The target was the Rieske (2Fe-2S) region from Rhodospirillum rubrum: MAAARSVQALCALADLGDPGARGLRVSDGDGLPLRLVVVRRGQGVFGYVNSCPHNHIPLDFRPDDFFDLDHRYIQCATHGALFLIDSGLCVEGPCKGDRLRPIALSVRDGIVFGEIP

The starting design was an 82-residue helical minibinder: MVEMLREIYRLLEEGKKEEAKELLEKLLAYMYNVAVKNGMREQARKVIEIAEILEEDDIDYLEDAFFAAVYLYREMKRRRRR

Folding the sequences together gives this model.
Amino acid sequence: MAAARSVQALCALADLGDPGARGLRVSDGDGLPLRLVVVRRGQGVFGYVNSCPHNHIPLDFRPDDFFDLDHRYIQCATHGALFLIDSGLCVEGPCKGDRLRPIALSVRDGIVFGEIP
Amino acid sequence: MVEMLREIYRLLEEGKKEEAKELLEKLLAYMYNVAVKNGMREQARKVIEIAEILEEDDIDYLEDAFFAAVYLYREMKRRRRR
């Protein structure tokens, strides 16, 4: 089974803090909206579907508020699940062992691009 | 299912929140029946959780429920035959 993919410009790298996270909406291959989160930490930029694997609710309670207090993890605001920034692996909470669904990113000319399914 | 999801999204964009909620409730009932008929127990449980969000009297949760349904649709699509 092959999924249709498109590469879309998501945001400027300069619009992210370090560490920083930004929620975005894109259209998928079925013409449906898909919420993403782009996370920057140091030299790394990581992308995920903004959906907690536990219950599919978005990760952020307030817009763009994706981190725990120490900015060490991506945090699901509803149930407090903690995810590693660089892999999306859940290390605490009800979905421990599950992963955020990744979006492949690339950076070119200061713009973050994502491969949208 | 995808056509109903697109219509719900259109209604949300047009600010027709009550109509979007009503159609989403119908879609969730349909998704539940499909999940049960196909032995997708986890997906059926998730439909119930999304429906519980929708029963709240706070319209602000409608968009969250819609996006949860979109993600669940994609999960069910992958498990069915692709």
């Amino acid at each position: 089974m092959a999924a249709a993919r498109s590469v879309q410009a998501l945001c400027a790298l300069a619009d992210l803090g370090d560490p920083g996270a930004r929620g975005l909406r894109v259209s998928d291959g079925d013409g449906l909206p898909l919420r993403l989160v782009v996370v920057r930490r140091g030299q790394g930029v990581f992308g995920y579907v903004n959906s907690c694997p536990h219950n599919h609710i978005p990760l952020d309670f307030r817009p763009d508020d994706f981190f725990d207090l120490d900015h060490r993890y991506i945090q699901c605001a509803t149930h407090g699940a903690l995810f590693l920034i660089d892999s999306g692996l859940c290390v605490e909470g009800p979905c421990k062992g599950d992963r955020l669904r990744p979006i492949a990113l690339s950076v070119r000319d200061g713009i973050v691009f994502g491969e949208i399914p | 299912m995808v056509e109903m999801l697109r219509e719900i999204y259109r209604l949300l964009e047009e600010g027709k929140k009550e109509e979007a909620k009503e159609l989403l409730e119908k879609l969730l009932a349909y998704m539940y029946n499909v999940a049960v008929k196909n032995g997708m127990r986890e997906q059926a449980r998730k439909v119930i959780e999304i429906a519980e969000i929708l029963e709240e009297d706070d319209i602000d949760y409608l968009e969250d429920a819609f996006f949860a349904a979109v993600y669940l649709y994609r999960e069910m699509k992958r498990r069915r035959r692709r």

The target site ran from strands carrying Arg25, Asp28, Leu32, Pro33 and Arg35 to loops carrying Asp30, Ser51, His56 and Pro58. The binder met it mainly with helix 4, supported by helices 1 and 3. All structures and binding changes here came from a prediction model, not from measurement. Each step made substitutions in the binder's parent sequence, the best design up to that point, and was compared with it.

## Step 1

Glu63Arg + Asp64Leu + Phe66Leu + Tyr71Phe ranked worse, and the model could not place the binder reliably. These helix 4 substitutions removed the acids paired with target Arg25 and Arg35, which may have cost the charge match on that side.

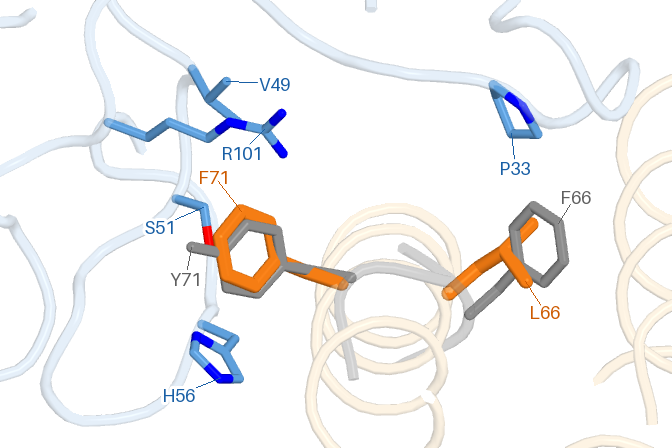
Tyr71Phe and Phe66Leu near target Pro33, Val49, Ser51 and His56, with old side chains gray, new ones orange and target residues blue. Here and below, any dashes link polar atoms that lie close in one sampled model; the description keeps to bonds found in a majority of the models.

## Step 2

Glu63Asp + Arg78Tyr scored level with the parent sequence. The shorter Asp63 lost the salt bridge to target Arg25, while Tyr78 no longer sat against target Arg101, ending a like-charge encounter. Binder Glu49 also gained a hydrogen bond to target Asn55, so losses and gains may have cancelled.

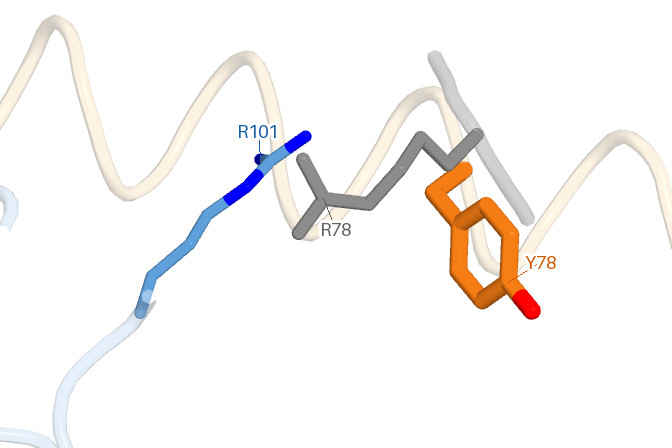
Arg78Tyr beside target Arg101.

## Step 3

Lys46Arg + Glu49Leu + Phe67Gln + Tyr73Arg underperformed in silico, leaving the binding mode uncertain. Phe67 had lain against target Arg25, Pro33 and Arg35, and Tyr73 against Leu32. Polar replacements plausibly suited that packing poorly.

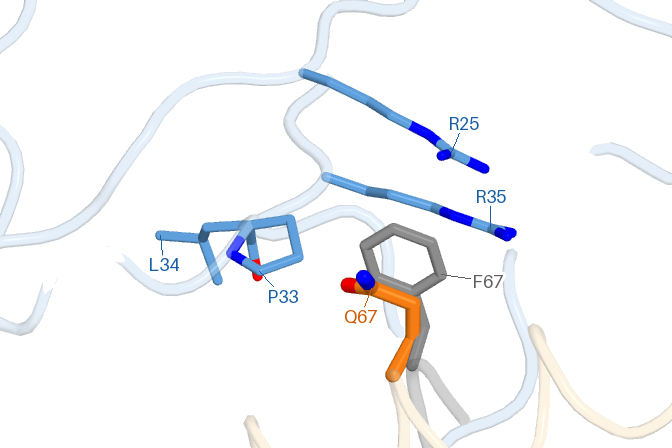
Phe67Gln near target Arg25, Pro33 and Arg35.

## Step 4

With Arg6Leu + Phe67Leu + Leu72Phe + Arg74Trp, predicted binding was essentially unchanged. Leu6 traded a hydrogen bond to the target's Asp30 backbone for packing on Leu32, and Leu67 still touched target Pro33 and Arg35. Phe72 left target His56, and Trp74 gave up the salt bridge to target Asp28. Nonpolar packing perhaps compensated for the polar losses.

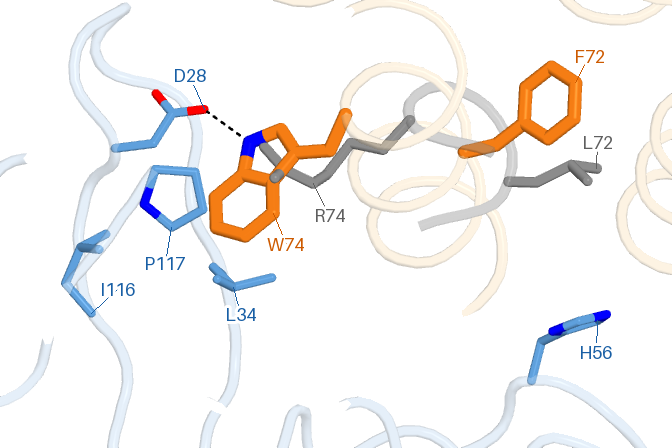
Arg74Trp and Leu72Phe near target Asp28, His56 and Pro117.

## Step 5

Leu5Asp + Lys46Tyr + Asp64Leu + Phe67Tyr was expected to be a weaker binder, and no dependable complex emerged. Asp5 put a charge where leucine had covered target Leu32, and Leu64 could not pair with target Arg35. Either could have contributed.

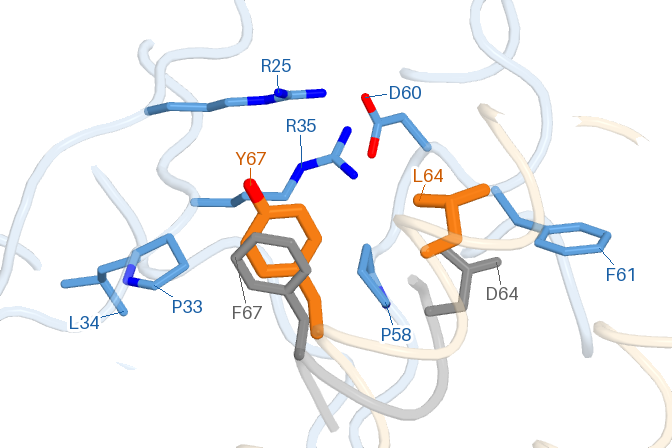
Phe67Tyr and Asp64Leu near target Arg25, Pro33, Arg35 and Pro58.

## Step 6

Tyr9Trp + Ala68Val outperformed the parent sequence in silico and replaced it. On helix 1, Tyr9 had hydrogen-bonded to target Arg25 and touched Pro33, whereas tryptophan packed against both. On helix 4, valine kept alanine's contact with target His56. Larger nonpolar surfaces may have fitted better, even though Phe67 lost target Arg25 and Tyr71 lost target Val49 and Ser51.

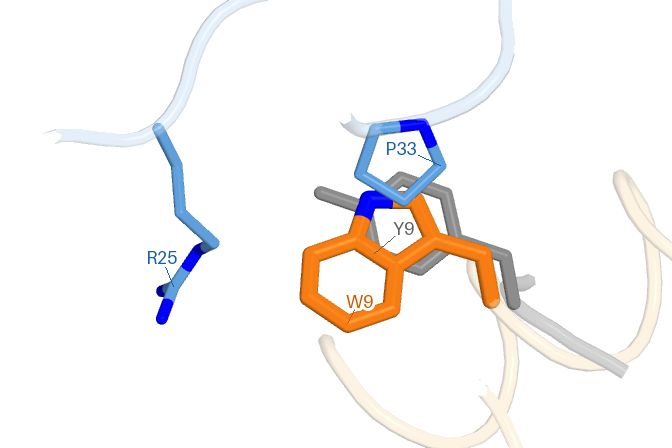
Tyr9Trp beside target Arg25 and Pro33.

## Step 7

Asp64Phe + Phe67Met + Lys77Arg + Arg81Ala scored below the new parent sequence, with no trustworthy placement. Arg81 had made no lasting target contact, and Arg77 retained the charge that had paired with target Asp30. That cast more suspicion on the acid and the ring removed beside target Arg35.

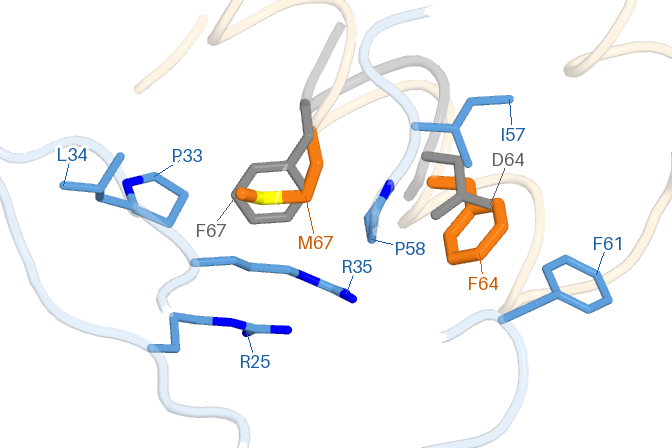
Asp64Phe and Phe67Met near target Pro33, Arg35 and Pro58.

## Step 8

Leu5Tyr + Trp9Leu + Phe67Tyr + Arg74Val ranked far worse. The substitutions altered packing on target Arg25, Leu32 and Pro33 and removed the partner of target Asp28. With the docking unresolved, no single cause could be identified.

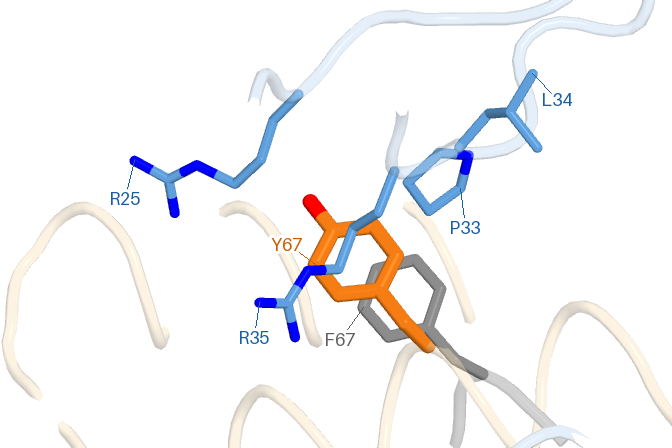
Phe67Tyr near target Arg25, Pro33 and Arg35.

## Step 9

Arg6Pro + Glu63Gln also scored far below the parent sequence and gave no reliable complex. Glu63 had only grazed target Arg35 in this background, while Arg6 had bonded to the target's Asp30 backbone. Since leucine had been tolerated at position 6, distortion of helix 1 by proline seemed likelier than the loss of that bond alone.

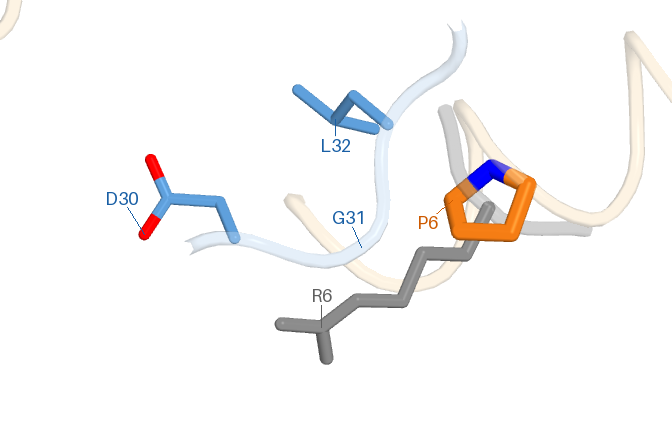
Arg6Pro near target Asp30 and Leu32.

## Step 10

Val70Leu + Arg82Gln ranked about the same and was not kept. The longer Leu70 reached target Pro33 as well as Leu32, but Tyr73 lost its contact with Leu32. Position 82, at the binder's tail, had no steady partner either way.

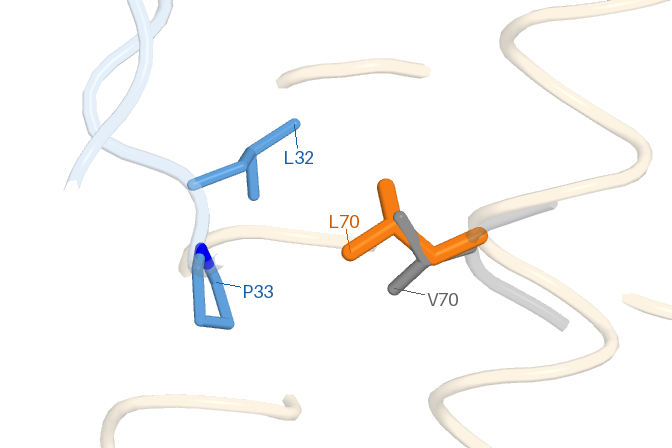
Val70Leu beside target Leu32 and Pro33.

## Step 11

For Leu5Met + Asp64Ser + Phe67His + Lys77Leu, the expectation was a much weaker binder, and its position on the target was uncertain. Ser64 and Leu77 could not form the salt bridges to target Arg35 and Asp30, and His67 offered target Pro33 a more polar ring. These costs may have accumulated.

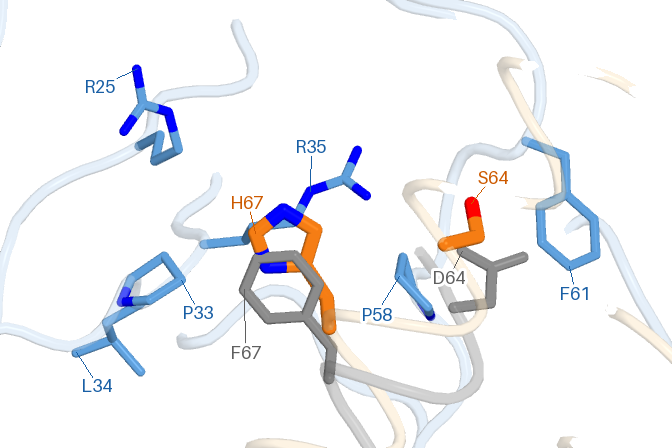
Phe67His and Asp64Ser near target Pro33, Arg35 and Pro58.

## Step 12

Lys46Gln + Asp64Glu + Val70Leu + Tyr71Glu outperformed the parent sequence by a wide margin in silico, and all four were carried forward. On helix 3, Lys46 had only brushed the target's histidine loop, whereas Gln46 hydrogen-bonded to His56 and the backbone of His54. Glu64 preserved the salt bridge to target Arg35 and the packing on Pro58. Leu70 covered target Leu32 and Pro33, and Glu71 added target Ser51 to tyrosine's contact with His56.

Phe67 also regained target Arg25. Leu70 had brought no gain in step 10, so the benefit probably involved the other three substitutions, though none was tested alone.

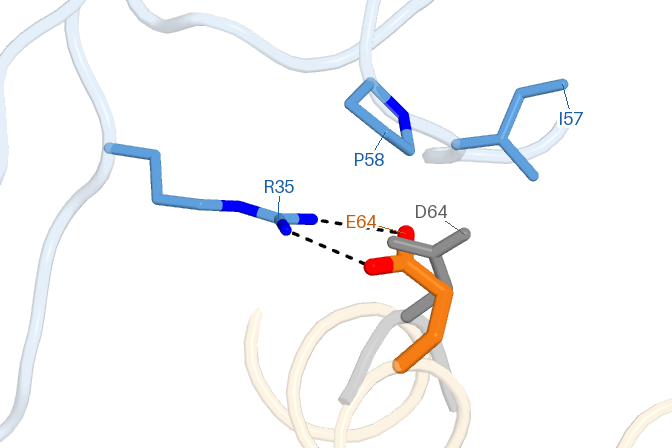
Asp64Glu beside target Arg35, Ile57 and Pro58.

## Step 13

Glu64Gln + Phe67Leu + Leu72Pro + Lys77Phe ranked far below this new parent sequence. Gln64 reduced the salt bridge with target Arg35 to a hydrogen bond, Leu67 lost target Arg25, and Phe77 abandoned target Asp30. Pro72 still touched target His56 but probably strained helix 4.

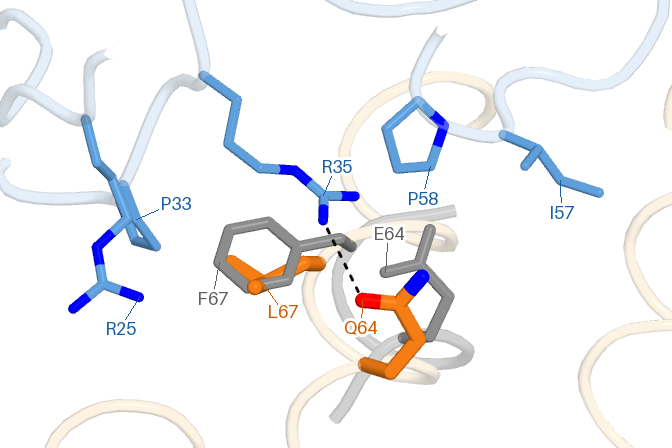
Phe67Leu and Glu64Gln near target Arg25, Pro33, Arg35 and Pro58.

## Step 14

Arg6Lys + Leu70Tyr + Glu71Arg + Arg74Glu underperformed badly in silico. Arg74 had engaged target Asp28, Leu34 and the Pro33 backbone, but Glu74 held none of them and may have been repelled by the aspartate. Tyr70 hydrogen-bonded to target Asp28 while losing Pro33. Arg71 still touched target Ser51 and His56, though with the opposite charge.

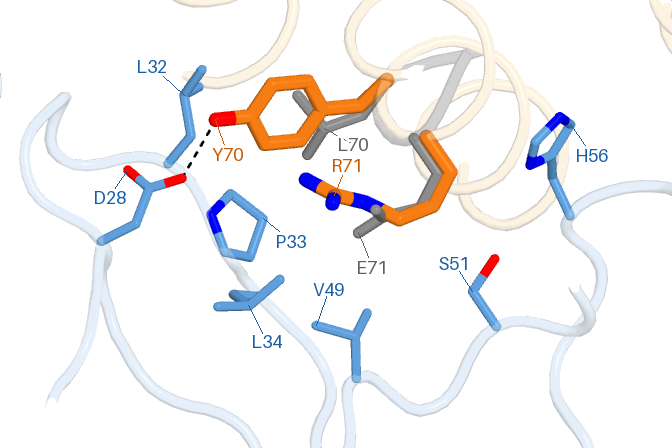
Glu71Arg and Leu70Tyr near target Asp28, Leu32, Pro33, Ser51 and His56.

## Step 15

Arg6Lys + Leu70Met scored below the parent sequence. Lys6 stayed on target Leu32 but lost the hydrogen bond to the Asp30 backbone. Met70 touched target Leu32 and Pro33 just as leucine had, so any cost of the more flexible side chain was not evident from its contacts.

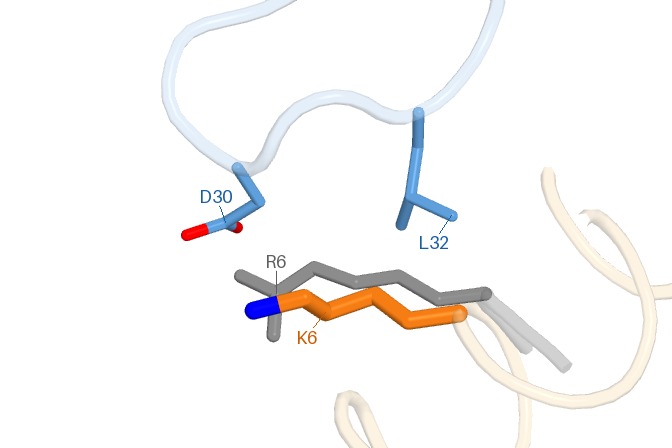
Arg6Lys near target Asp30 and Leu32.

## Step 16

Phe67Thr + Val68Lys + Leu70Met + Arg78Gln ranked much worse, and the model found no convincing arrangement. Threonine was probably too small to replace the ring across target Arg25, Pro33 and Arg35, and Lys68 put a charge where valine had packed on target His56 and Ile57. Any relief from removing the like charge near target Arg101 was insufficient.

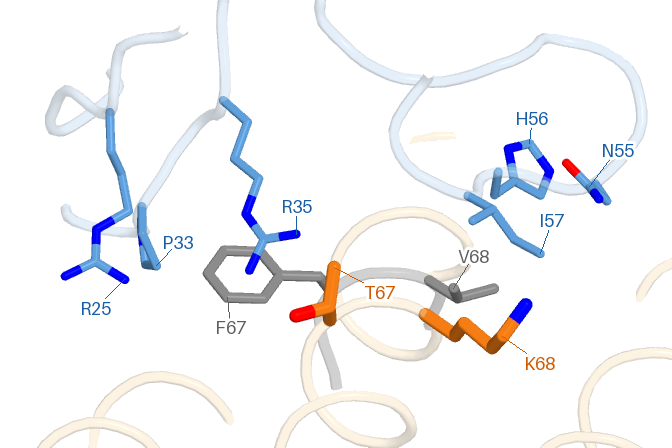
Phe67Thr and Val68Lys near target Arg25, Pro33, Arg35, His56 and Ile57.

## Step 17

Arg6Lys + Glu64Phe + Phe67Met + Glu71Gly was expected to bind more weakly. Phe64 exchanged the salt bridge to target Arg35 for packing on Ile57, Met67 lost target Arg25, and Gly71 scarcely reached target His56. A new salt bridge from Lys6 to target Asp30 apparently did not make up the difference.

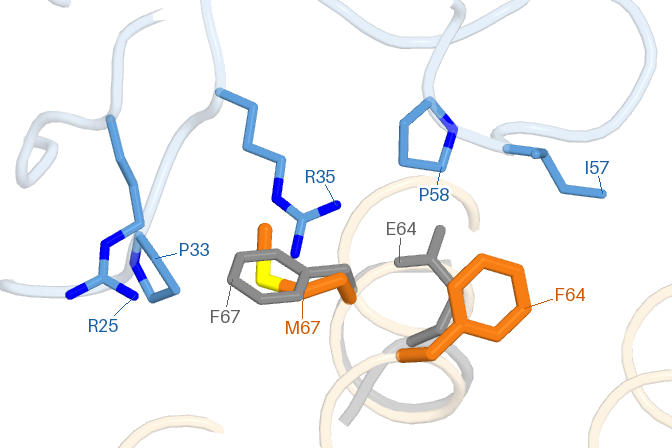
Phe67Met and Glu64Phe near target Arg25, Pro33, Arg35 and Ile57.

## Step 18

Arg6Lys + Ile59Leu scored on a par with the parent sequence, which was retained. Lys6 packed on target Asp30 and Leu32 without the backbone bond, and position 59 stayed clear of the target. Gln46 also lost its bond to target His56. Lysine therefore seemed tolerable at position 6, pointing to Met70 as the likelier liability in step 15.

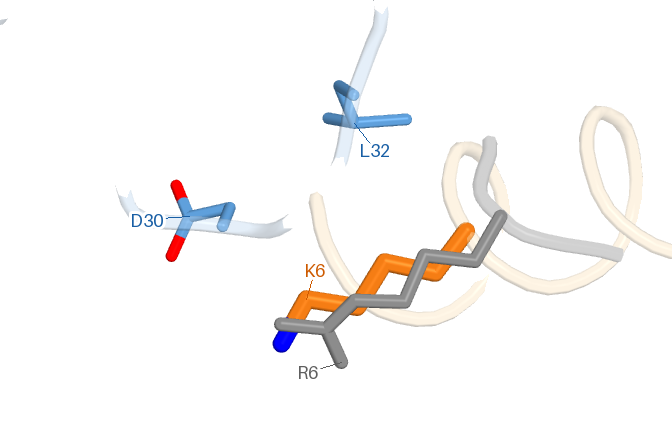
Arg6Lys beside target Asp30 and Leu32.

## Step 19

Glu64Arg + Glu71Gly underperformed in silico. Arg64 lost target Arg35 and Pro58, consistent with repulsion between the arginines. Glycine gave up target Ser51 and most of the His56 contact, and may have loosened helix 4. The contacts of Gln46 with target His56 and Phe67 with target Arg25 disappeared too.

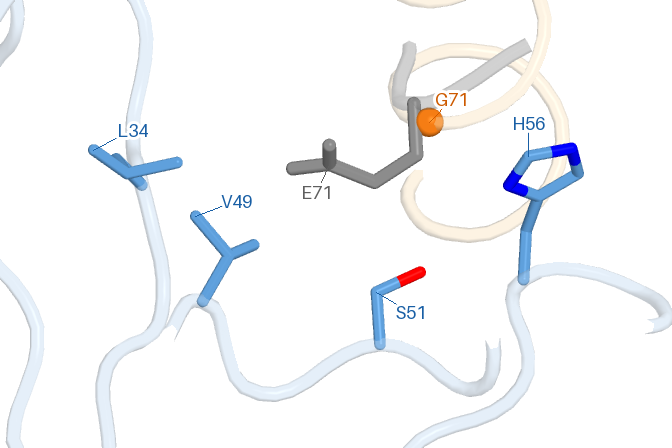
Glu71Gly near target Ser51 and His56.

## What the predictions favored

The best design came from step 12 and carried Tyr9Trp + Lys46Gln + Asp64Glu + Ala68Val + Val70Leu + Tyr71Glu. It ranked far better than the start, with a confidently predicted interface.

Its sequence was: MVEMLREIWRLLEEGKKEEAKELLEKLLAYMYNVAVKNGMREQARQVIEIAEILEEDDIDYLEEAFFVALELYREMKRRRRR

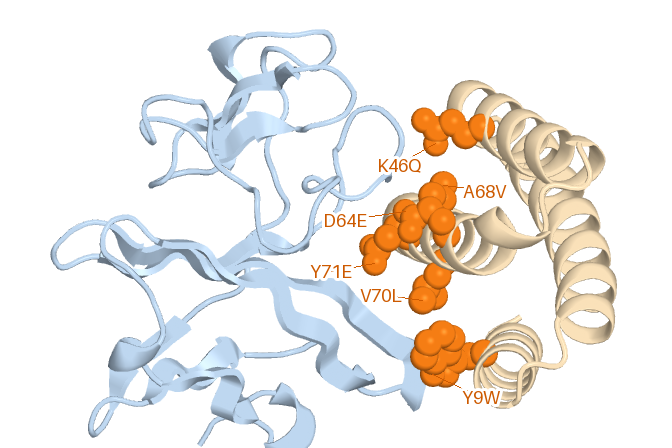
The final complex, with the target pale blue, the binder pale orange and the side chains that differ from the start as orange spheres.

The predictions favored a nonpolar cover for target Leu32 and Pro33, supplied by binder Leu5, Trp9, Phe66, Phe67 and Leu70. Position 67 appeared to need hydrophobic bulk, and leucine was the only replacement seen there without a decline. At the target's His56 loop, they favored the small nonpolar Val68 alongside the hydrogen-bonding Gln46 and the long, polar Glu71.

Around that core they favored complementary charges, especially an acid at position 64 for target Arg35, since every variant lacking one ranked worse. Binder Glu63 faced target Arg25, and Arg74 and Lys77 faced target Asp28 and Asp30, although positions 63 and 74 showed some tolerance. Because the substitutions came in groups, these preferences remained inferences. The predictions argued against proline or glycine in the contacting helices, polar side chains in the nonpolar patches, and reversed charges opposite target Arg35 or Asp28.